The target is the pyridoxamine 5'-phosphate oxidase N-terminal domain-containing protein from Actinomycetes.

Target sequence: MARLTDEVRRLFDDKNFAVLSTVEPDGAPHSTVVWVKRDEDDLLFALPRSRRKTANLYRDPRVSVAIFDPAGPYESVQVQGVAALQDDPDGTLIDELSHEYTGGPYPGFAGPNPEWVIARVTVEKVFSPWPA

Starting antibody Fv, VH and VL, each chain numbered sequentially: VH: EVQLQQSGPELVKPGASVKISCKTSGYDFDDYFMYWVKQSLGKSLEWIGGNDVFTDKKTYKQFFKGKATLTVDKSSSTAYMELRSLTSEDSAVYYCARGESDEIPAMAFWGQGTSVTVSS VL: DIVMTQSQKFMSTSVGDRVSVTCKSSQNIYLNVAWYQQKPGQSPKALIYSASYRYSGVPDHFTGSGSGTDFTLTISNVQSADLAEYFCQQYNTAPLTFGGGTKLEIK

Predicted complex (target, then binder):
């Protein structure tokens, strides 16, 4: 379990977009842009159960997460770890993230309201431009 | 590059049905929600409904329940909308549009539109 | 249903001007608004989401602002390529609804 430094924590706390990468059945990477919440040294993602990335994580929990501030994109961070999945039937995490990123509740209506899952990533390795 | 290629124009008689296709490329079809939008001549845009492509779950604006049927074919990365029992009120340009993300349900990418003309 | 009102149906401007397209929602939609550009004979093109975030490839002379019920798309240094109709759209509450549009004409 790796500790996140203050500079790395700032990137995850500052409402930047994260790239979450998961492992496809054939071993290829699959990446999407997502919101992220930090919980101490763990990273939380709200994912619809029905998405390919979520199916990937049930089969193979390995993840890579990249994040950067658009104002300074060459100071980027990559994290490697493993995800544990937890049902979130009330969508509490996506609603919390929506308030943080957009200032309002998750709108929930644009399509079928998905069954939400929380992916909790235990961080194993951190690659950052700053000293540890 | 993300592309949504819709089927060509339709000229049909009242009472007929039409099925519009929206073939996608440049992204993983299963990862995004698909919207459908109507635009009558000289008017604003009207949301019809959409698909969660991975599960094929559908949502319809109440007015379009029974008028529109949304389906997907994952093997060809194609979404479909069938309009039935057509009347002159159904004459419009119809768009498919892909959502930005699960977090932001805005319509980020649009097809070129399919003109449907219903005339006797 | 949430009504999205664009009070200006038409606006005339000149190249180099600064124009503001306004949009008012009938209730609080926080930041859950998008803006679209539709050029004559074309499909809509996404410009802005979450009130102020530009999509990739959208020129930086398009600026979104506002929150709650009052939203603005500002076009600074208007160019001839900006001849289009502009629509706001809320995605706070189903059904998704669009403004009536504002046609920008270049003199």
């Amino acid at each position: 379990m790796a500790r996140l430094t203050d500079e790395v924590r700032r990137l995850f706390d500052d409402k930047n977009f994260a790239v979450l990468s998961t492992v496809e059945p054939d071993g290829a990477p699959h990446s999407t842009v997502v919101w992220v919440k930090r919980d101490e040294d763990d990273l939380l993602f709200a994912l619809p159960r029905s998405r390919r990335k979520t199916a990937n994580l049930y089969r193979d929990p390995r993840v890579s997460v990249a994040i950067f501030d658009p104002a300074g994109p060459y100071e980027s961070v990559q994290v490697q770890g493993v995800a544990a999945l937890q049902d979130d039937p009330d969508g509490t995490l996506i609603d919390e993230l929506s308030h943080e990123y957009t200032g309002g509740p998750y709108p929930g209506f644009a399509g079928p309201n998905p069954e939400w899952v929380i992916a909790r990533v235990t961080v194993e390795k951190v690659f950052s431009p700053w000293p540890a | 590059e993300v592309q949504l290629q819709q089927s060509g124009p339709e000229l049909v008689k009242p009472g007929a049905s039409v099925k519009i296709s929206c073939k996608t490329s440049g992204y993983d079809f299963d990862d995004y929600f698909m919207y459908w939008v109507k635009q009558s001549l000289g008017k604003s845009l009207e949301w019809i409904g959409g698909n969660d492509v991975f599960t094929d779950k559908k949502t319809y604006k109440q007015f379009f329940k029974g008028k529109a049927t949304l389906t997907v074919d994952k093997s060809s990365s194609t979404a479909y909308m069938e309009l039935r029992s057509l009347t002159s009120e159904d004459s419009a340009v119809y768009y498919c549009a892909r959502g930005e993300s699960d977090e932001i349900p805005a319509m980020a990418f649009w097809g070129q539109g399919t003109s449907v003309t219903v005339s006797s | 249903d949430i009504v999205m009102t664009q009070s200006q149906k038409f606006m005339s401007t000149s190249v180099g001007d600064r124009v503001s397209v306004t949009c008012k929602s009938s209730q609080n939609i926080y930041l859950n608004v998008a803006w679209y550009q539709q050029k004559p004979g074309q499909s809509p093109k996404a410009l802005i989401y979450s009130a102020s975030y530009r999509y990739s490839g959208v020129p930086d002379h398009f600026t979104g602002s506002g929150s709650g019920t009052d939203f603005t798309l500002t076009i600074s240094n208007v160019q001839s390529a900006d001849l289009a109709e502009y629509f706001c759209q809320q995605y706070n509450t189903a059904p998704l609804t669009f403004g009536g549009g504002t046609k920008l004409e270049i003199k």

All structures and all effects on binding described here are computed, not measured.

Trial 1: VH F54L + VL Y30Q was evaluated for its effect on binding to the target, and the predicted call is unfavorable. The parent stays as it is. In the parent, VH Phe54 in CDR-H2 lies against target Ser50, while VL Tyr30 in CDR-L1 covers target Gly104 and Pro105. Neither replacement is placed reliably by the model. A likely factor is the loss of aromatic surface at both sites, but the trial does not separate the two mutations.

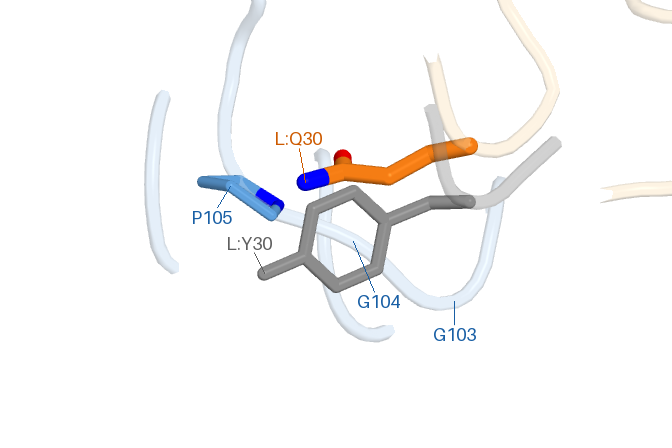
VL Y30Q near target Gly103, Gly104 and Pro105, with the old side chain in gray, the new one in orange and the target in blue. These views use one predicted model apiece and draw its polar contacts as dashes; the text follows the consensus of the predictions, so the two can differ.

Trial 2: VH F33G + VH D102Q + VL N92S yields a binder that, compared to the parent, is predicted to grip the target far less firmly. The parent is retained. VH Phe33 in CDR-H1 packs against target Gly111 and Pro112. VH Asp102 in CDR-H3 forms a salt bridge with target Arg51, touches Pro48, and makes a hydrogen bond to Tyr106 through its own backbone. VL Asn92 in CDR-L3 has only marginal contact with target Pro107. No new side chain has a dependable position. Glutamine carries no charge to pair with Arg51, which probably contributes to the loss, although glycine also removes the whole side chain at VH 33.

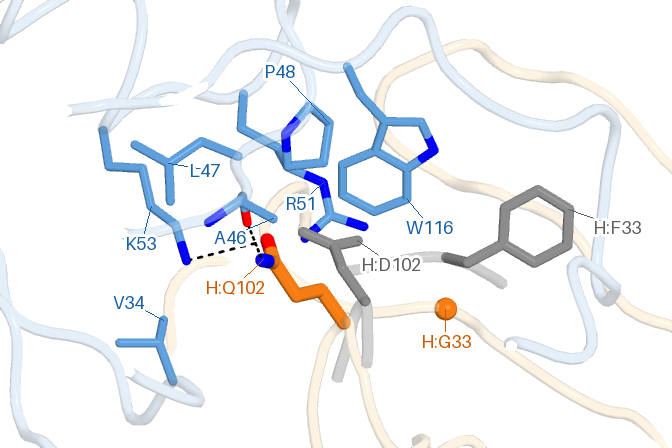
VH D102Q and VH F33G, drawn with target Pro48, Arg51, Lys53 and Trp116 among the surrounding residues.

Trial 3: VH D28E + VH Y35F + VL Y30G and predicted binding to the target. Direction: none. The parent is kept. VH Glu28 in CDR-H1 now forms a salt bridge with target Arg52, where Asp28 makes only slight contact. VH Phe35, also in CDR-H1, reaches target Phe109, which Tyr35 does not steadily touch. Against these gains, VL Gly30 nearly loses the CDR-L1 contact with Pro105, and VH Phe33 and Phe54 lose their packing on Pro112 and Ser50. Gains and losses may offset each other.

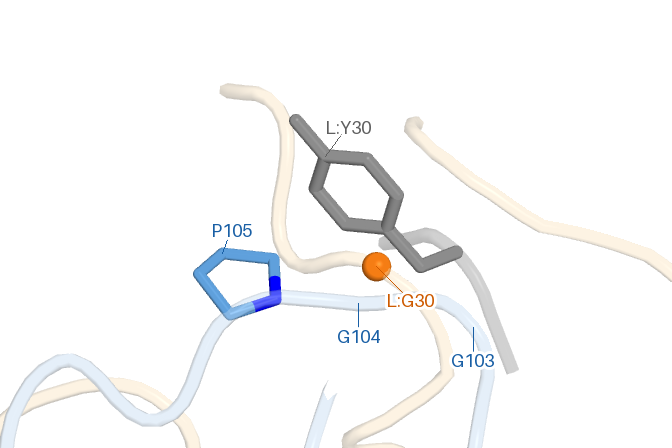
VL Y30G beside target Gly103, Gly104 and Pro105.

Trial 4: probably, VH E103M + VH I104Y leaves the binder binding the target less tightly, by prediction. The parent does not change. Both residues sit in CDR-H3 and pack on target Trp35 in the parent. Met103 spreads over more of the target, touching Phe17, Val33, Val34 and Trp35, but Tyr104 has no lasting contact. The wider methionine contact evidently does not rescue the pair; the lost contact at VH 104 may be part of the reason.

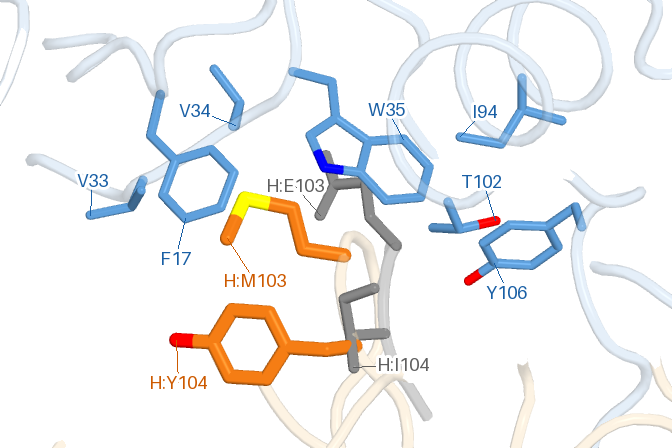
VH E103M and VH I104Y around target Phe17, Val33, Val34 and Trp35.

Trial 5: VH F54M + VH P105L was evaluated for its effect on binding to the target, and the predicted call is favorable. Both mutations are carried forward into a new parent. Met54 in CDR-H2 still packs on target Ser50, and Leu105 in CDR-H3 still packs on target Pro107, so the direct contacts are kept rather than extended. Elsewhere, VH Asp52 loses a hydrogen bond to Ser50 and VH Ile104 leaves Trp35, while VL Tyr49 and Tyr53 come to rest on target Phe17. This added aromatic contact may help, though it lies away from both mutations.

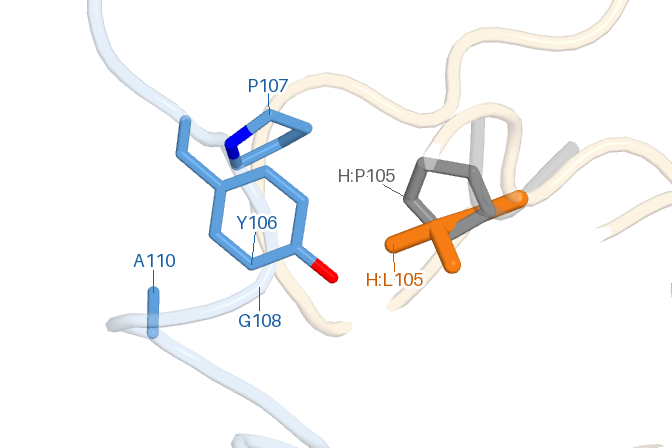
VH P105L against target Tyr106, Pro107, Gly108 and Ala110.

Trial 6: VH M54E + VL Y30R yields a binder that, compared to the parent, is predicted to grip the target far less firmly. The parent remains in place. VH Met54 packs on target Ser50, and VL Tyr30 covers Gly103, Gly104 and Pro105. The model settles on no trustworthy position for either charged replacement. Putting charge where uncharged side chains pack is a plausible cause, but the share of each mutation is unknown.

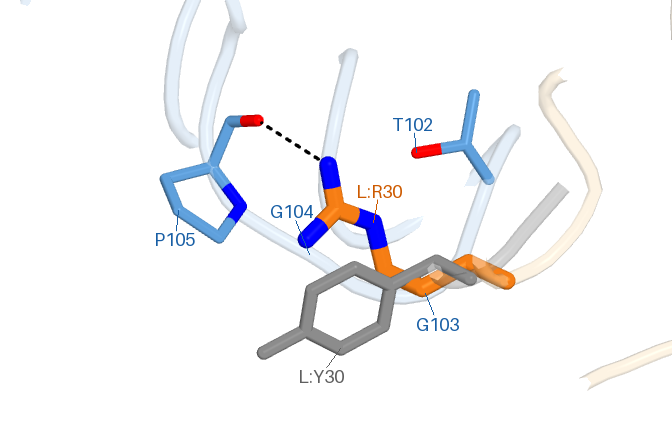
VL Y30R near target Thr102, Gly103, Gly104 and Pro105.

Trial 7: VH D31E + VL Y49V and predicted binding to the target. Direction: downward. The parent stands. In CDR-H1, VH Asp31 hydrogen-bonds to target His30 and forms a salt bridge with Arg52. Glu31 keeps the hydrogen bonds involving the backbones of Arg51 and Arg52 but loses those two side-chain interactions. VL Tyr49, a framework residue, packs on target Phe17; Val49 does not, and VL Tyr53 also loses Phe17. Valine offers no aromatic ring to Phe17, a possible contributor alongside the change at VH 31.

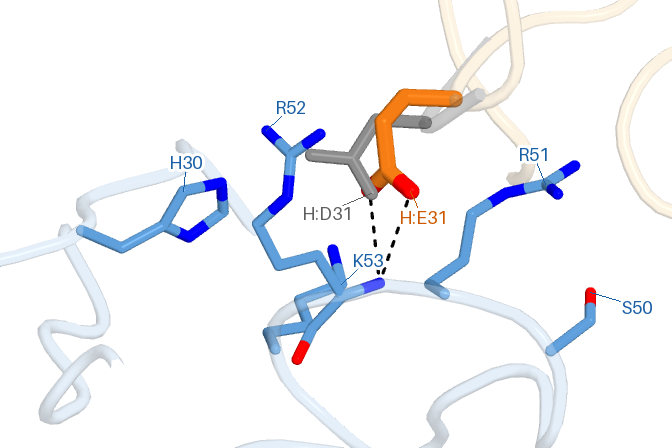
VH D31E among target His30, Ser50, Arg51, Arg52 and Lys53.

Trial 8: probably, VH D28L + VH D31Y leaves the binder binding the target much less tightly, by prediction. The parent is unchanged. Both CDR-H1 aspartates form salt bridges with target Arg52 beforehand. Leu28 barely meets His30 and Arg52. Tyr31 does find partners, with hydrogen bonds to His30, Arg52 and the backbone of Lys53, yet it cannot replace the negative charge. Loss of both acidic partners for Arg52 is the likeliest explanation.

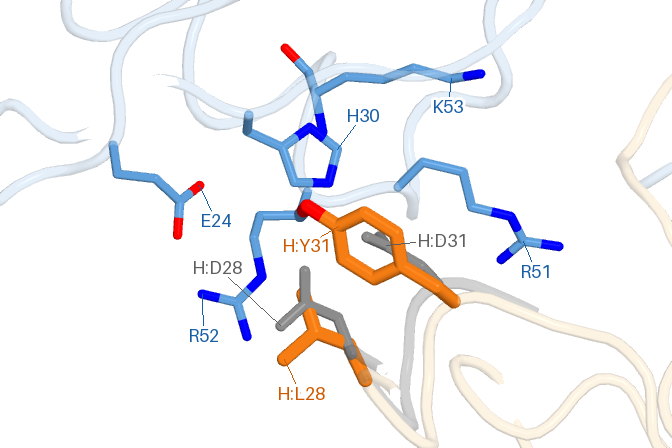
VH D31Y and VH D28L near target Glu24, His30, Arg51, Arg52 and Lys53.

Trial 9: VH D28T + VL A94T was evaluated for its effect on binding to the target, and the predicted call is neutral. Neither mutation is carried forward. Thr28 still packs on target Arg52 but gives up the salt bridge, and VH Asp31 loses its own salt bridge there. In CDR-L3, Thr94 gains a hydrogen bond to the backbone of target Ala110, which Ala94 only grazes. VH Asp30 also gains a hydrogen bond to Arg51 through its own backbone. These new polar contacts may compensate for the lost charge pairing.

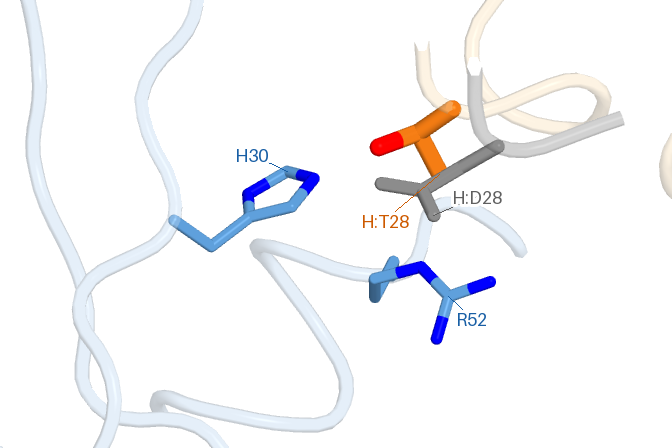
VH D28T beside target His30 and Arg52.

Trial 10: VH E103T + VL Y49F yields a binder that, compared to the parent, is predicted to grip the target less firmly. The parent is kept. Thr103 in CDR-H3 remains packed on target Trp35, as Glu103 is. Framework residue Phe49 loses the steady contact that Tyr49 has with target Phe17, even though it is aromatic too. VH Leu105 also loses Pro107. These lost contacts fit the weaker prediction, without showing which mutation causes it.

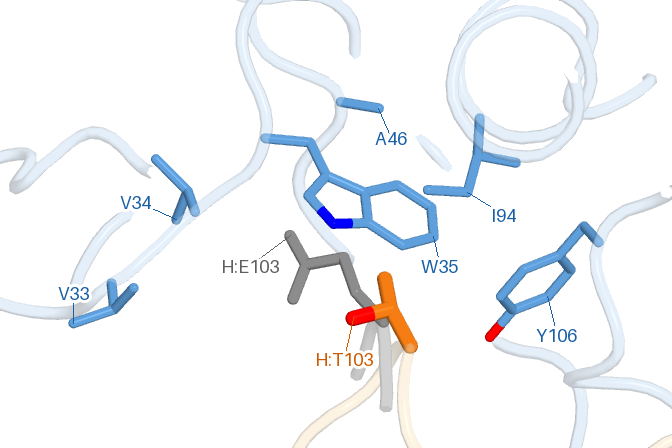
VH E103T near target Val33, Val34, Trp35 and Tyr106.

Trial 11: VH E100F + VL Y49W + VL T93S and predicted binding to the target. Direction: none. The parent stays. VH 100 in CDR-H3 has no steady target contact with either residue. Trp49 packs on target Phe17 just as Tyr49 does, and Ser93 in CDR-L3 only brushes Pro107 and Ala110. With the one substantial contact preserved, little change is unsurprising.

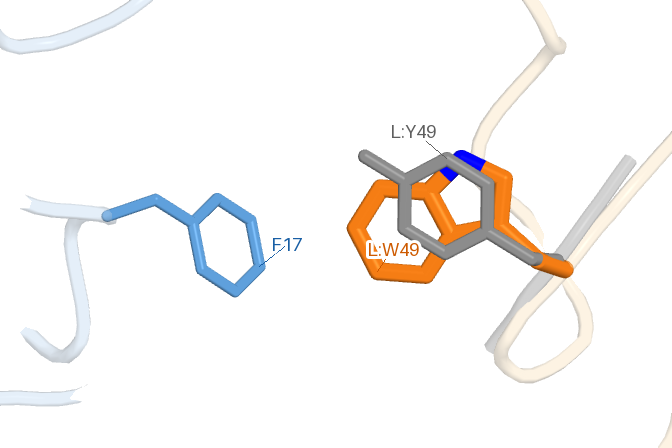
VL Y49W facing target Phe17.

Trial 12: probably, VL Y55Q + VL T93S leaves the binder binding the target more tightly, by prediction. Both mutations join the parent. Residue 55 lies in CDR-L2 and residue 93 in CDR-L3, and neither holds a steady target contact before or after. The contacts therefore do not explain the gain, and nothing shows which mutation matters.

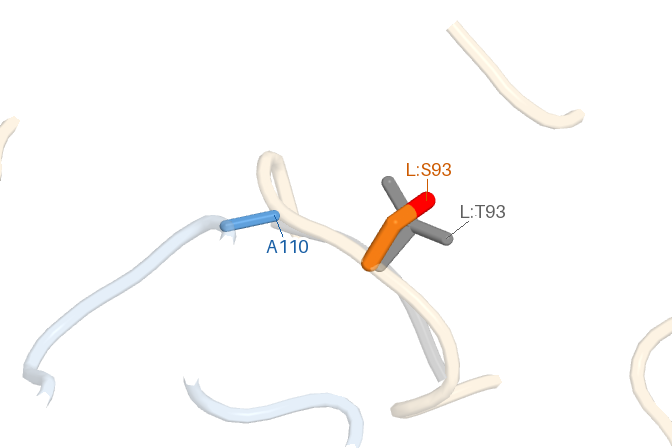
VL T93S, shown with target Ala110.

Trial 13: VH F33I + VL Y49W + VL L96M was evaluated for its effect on binding to the target, and the predicted call is favorable. All three mutations enter the parent. Ile33 keeps the CDR-H1 packing on target Pro112. Trp49 packs on Phe17, which Tyr49 only skims in this parent, while residue 96 in CDR-L3 has no steady contact either way. VH Asp31, Asp52 and Thr59 also gain packing on Arg52, Pro112 and Gly111, respectively. The broad tryptophan ring may favor Phe17, but the gain belongs to the set.

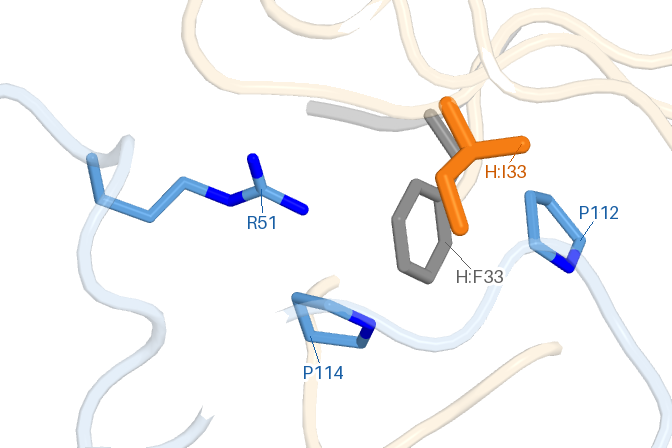
VH F33I near target Arg51, Pro112 and Pro114.

Trial 14: VH G50S + VL Y53I yields a binder that, compared to the parent, is predicted to grip the target just as firmly. Neither mutation is adopted. Ser50 in CDR-H2 loses Gly50's faint contact with target Pro112, and VH Ile33 stops packing there. In CDR-L2, Ile53 still packs on target Phe17, suggesting that a hydrophobic side chain can serve there without a ring.

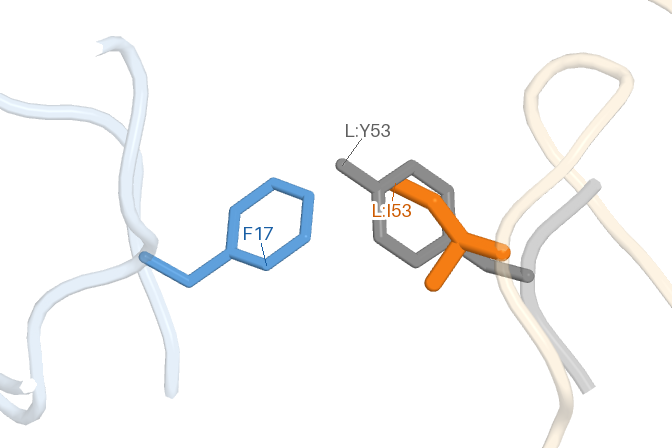
VL Y53I against target Phe17.

Trial 15: VH I33F + VH M54Q and predicted binding to the target. Direction: downward. The parent is retained. Phe33 still packs on target Pro112 and Gln54 still packs on Ser50, but VH Asp52 loses its packing on Pro112. Glutamine's greater polarity may suit the packing site less well, though the return to phenylalanine at VH 33 cannot be excluded as the cause.

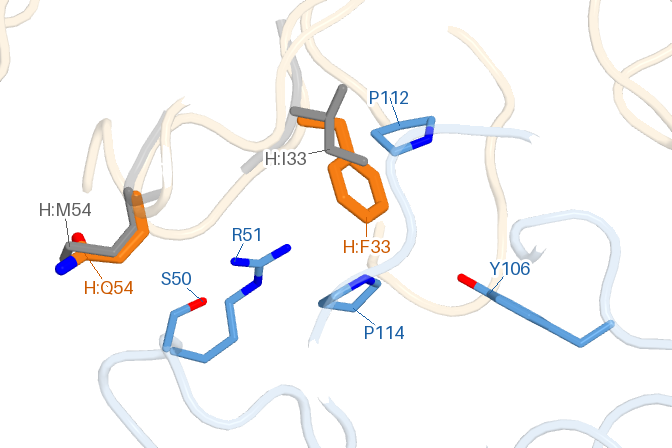
VH I33F and VH M54Q with target Ser50, Arg51, Tyr106, Pro112 and Pro114.

The best design is therefore the parent from trial 13, carrying VH F33I + F54M + P105L and VL Y49W + Y55Q + T93S + L96M. It is predicted to bind far more tightly than the starting antibody.

Final antibody Fv, VH and VL: VH: EVQLQQSGPELVKPGASVKISCKTSGYDFDDYIMYWVKQSLGKSLEWIGGNDVMTDKKTYKQFFKGKATLTVDKSSSTAYMELRSLTSEDSAVYYCARGESDEILAMAFWGQGTSVTVSS VL: DIVMTQSQKFMSTSVGDRVSVTCKSSQNIYLNVAWYQQKPGQSPKALIWSASYRQSGVPDHFTGSGSGTDFTLTISNVQSADLAEYFCQQYNSAPMTFGGGTKLEIK

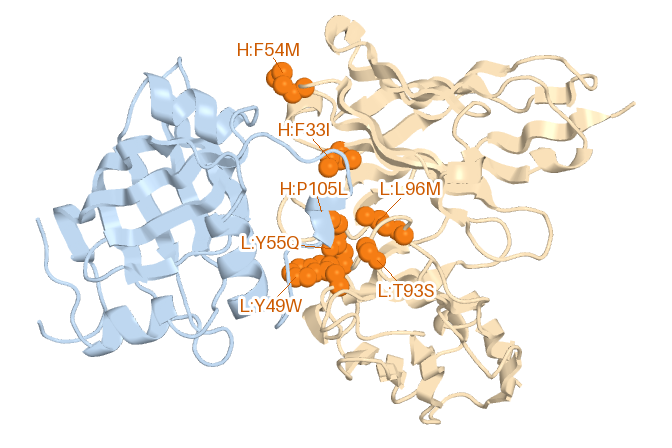
The whole final complex, with the target in pale blue, the binder in pale orange and the side chains that differ from the start as orange spheres.

The predictions favor an acidic VH face toward target Arg51 and Arg52. Asp31, Asp52 and Asp102 are worth keeping; at VH 28, Asp serves well, and Glu or Thr appears tolerable in combination. Replacing Asp28 and Asp31 together with uncharged residues is best avoided. VH 33 needs a hydrophobic side chain for Pro112, with Ile in the best design and Gly a poor prospect. VH 54 favors Met against Ser50; Leu, Gln and especially Glu appear only in losing combinations. In CDR-H3, Glu103 facing Trp35 and Leu105 facing Pro107 are the favored choices.

On VL, Tyr30 suits the Gly103 to Pro105 stretch; Gln and Arg occur in losing combinations, although Gly is tolerated once. Phe17 favors Trp at VL 49 and accepts Tyr or Ile at VL 53, whereas Val or Phe at VL 49 loses contact. Most of these mutations were tested together, so individual contributions remain uncertain, as does the benefit of VL Gln55, Ser93 and Met96, which make no steady contact when introduced.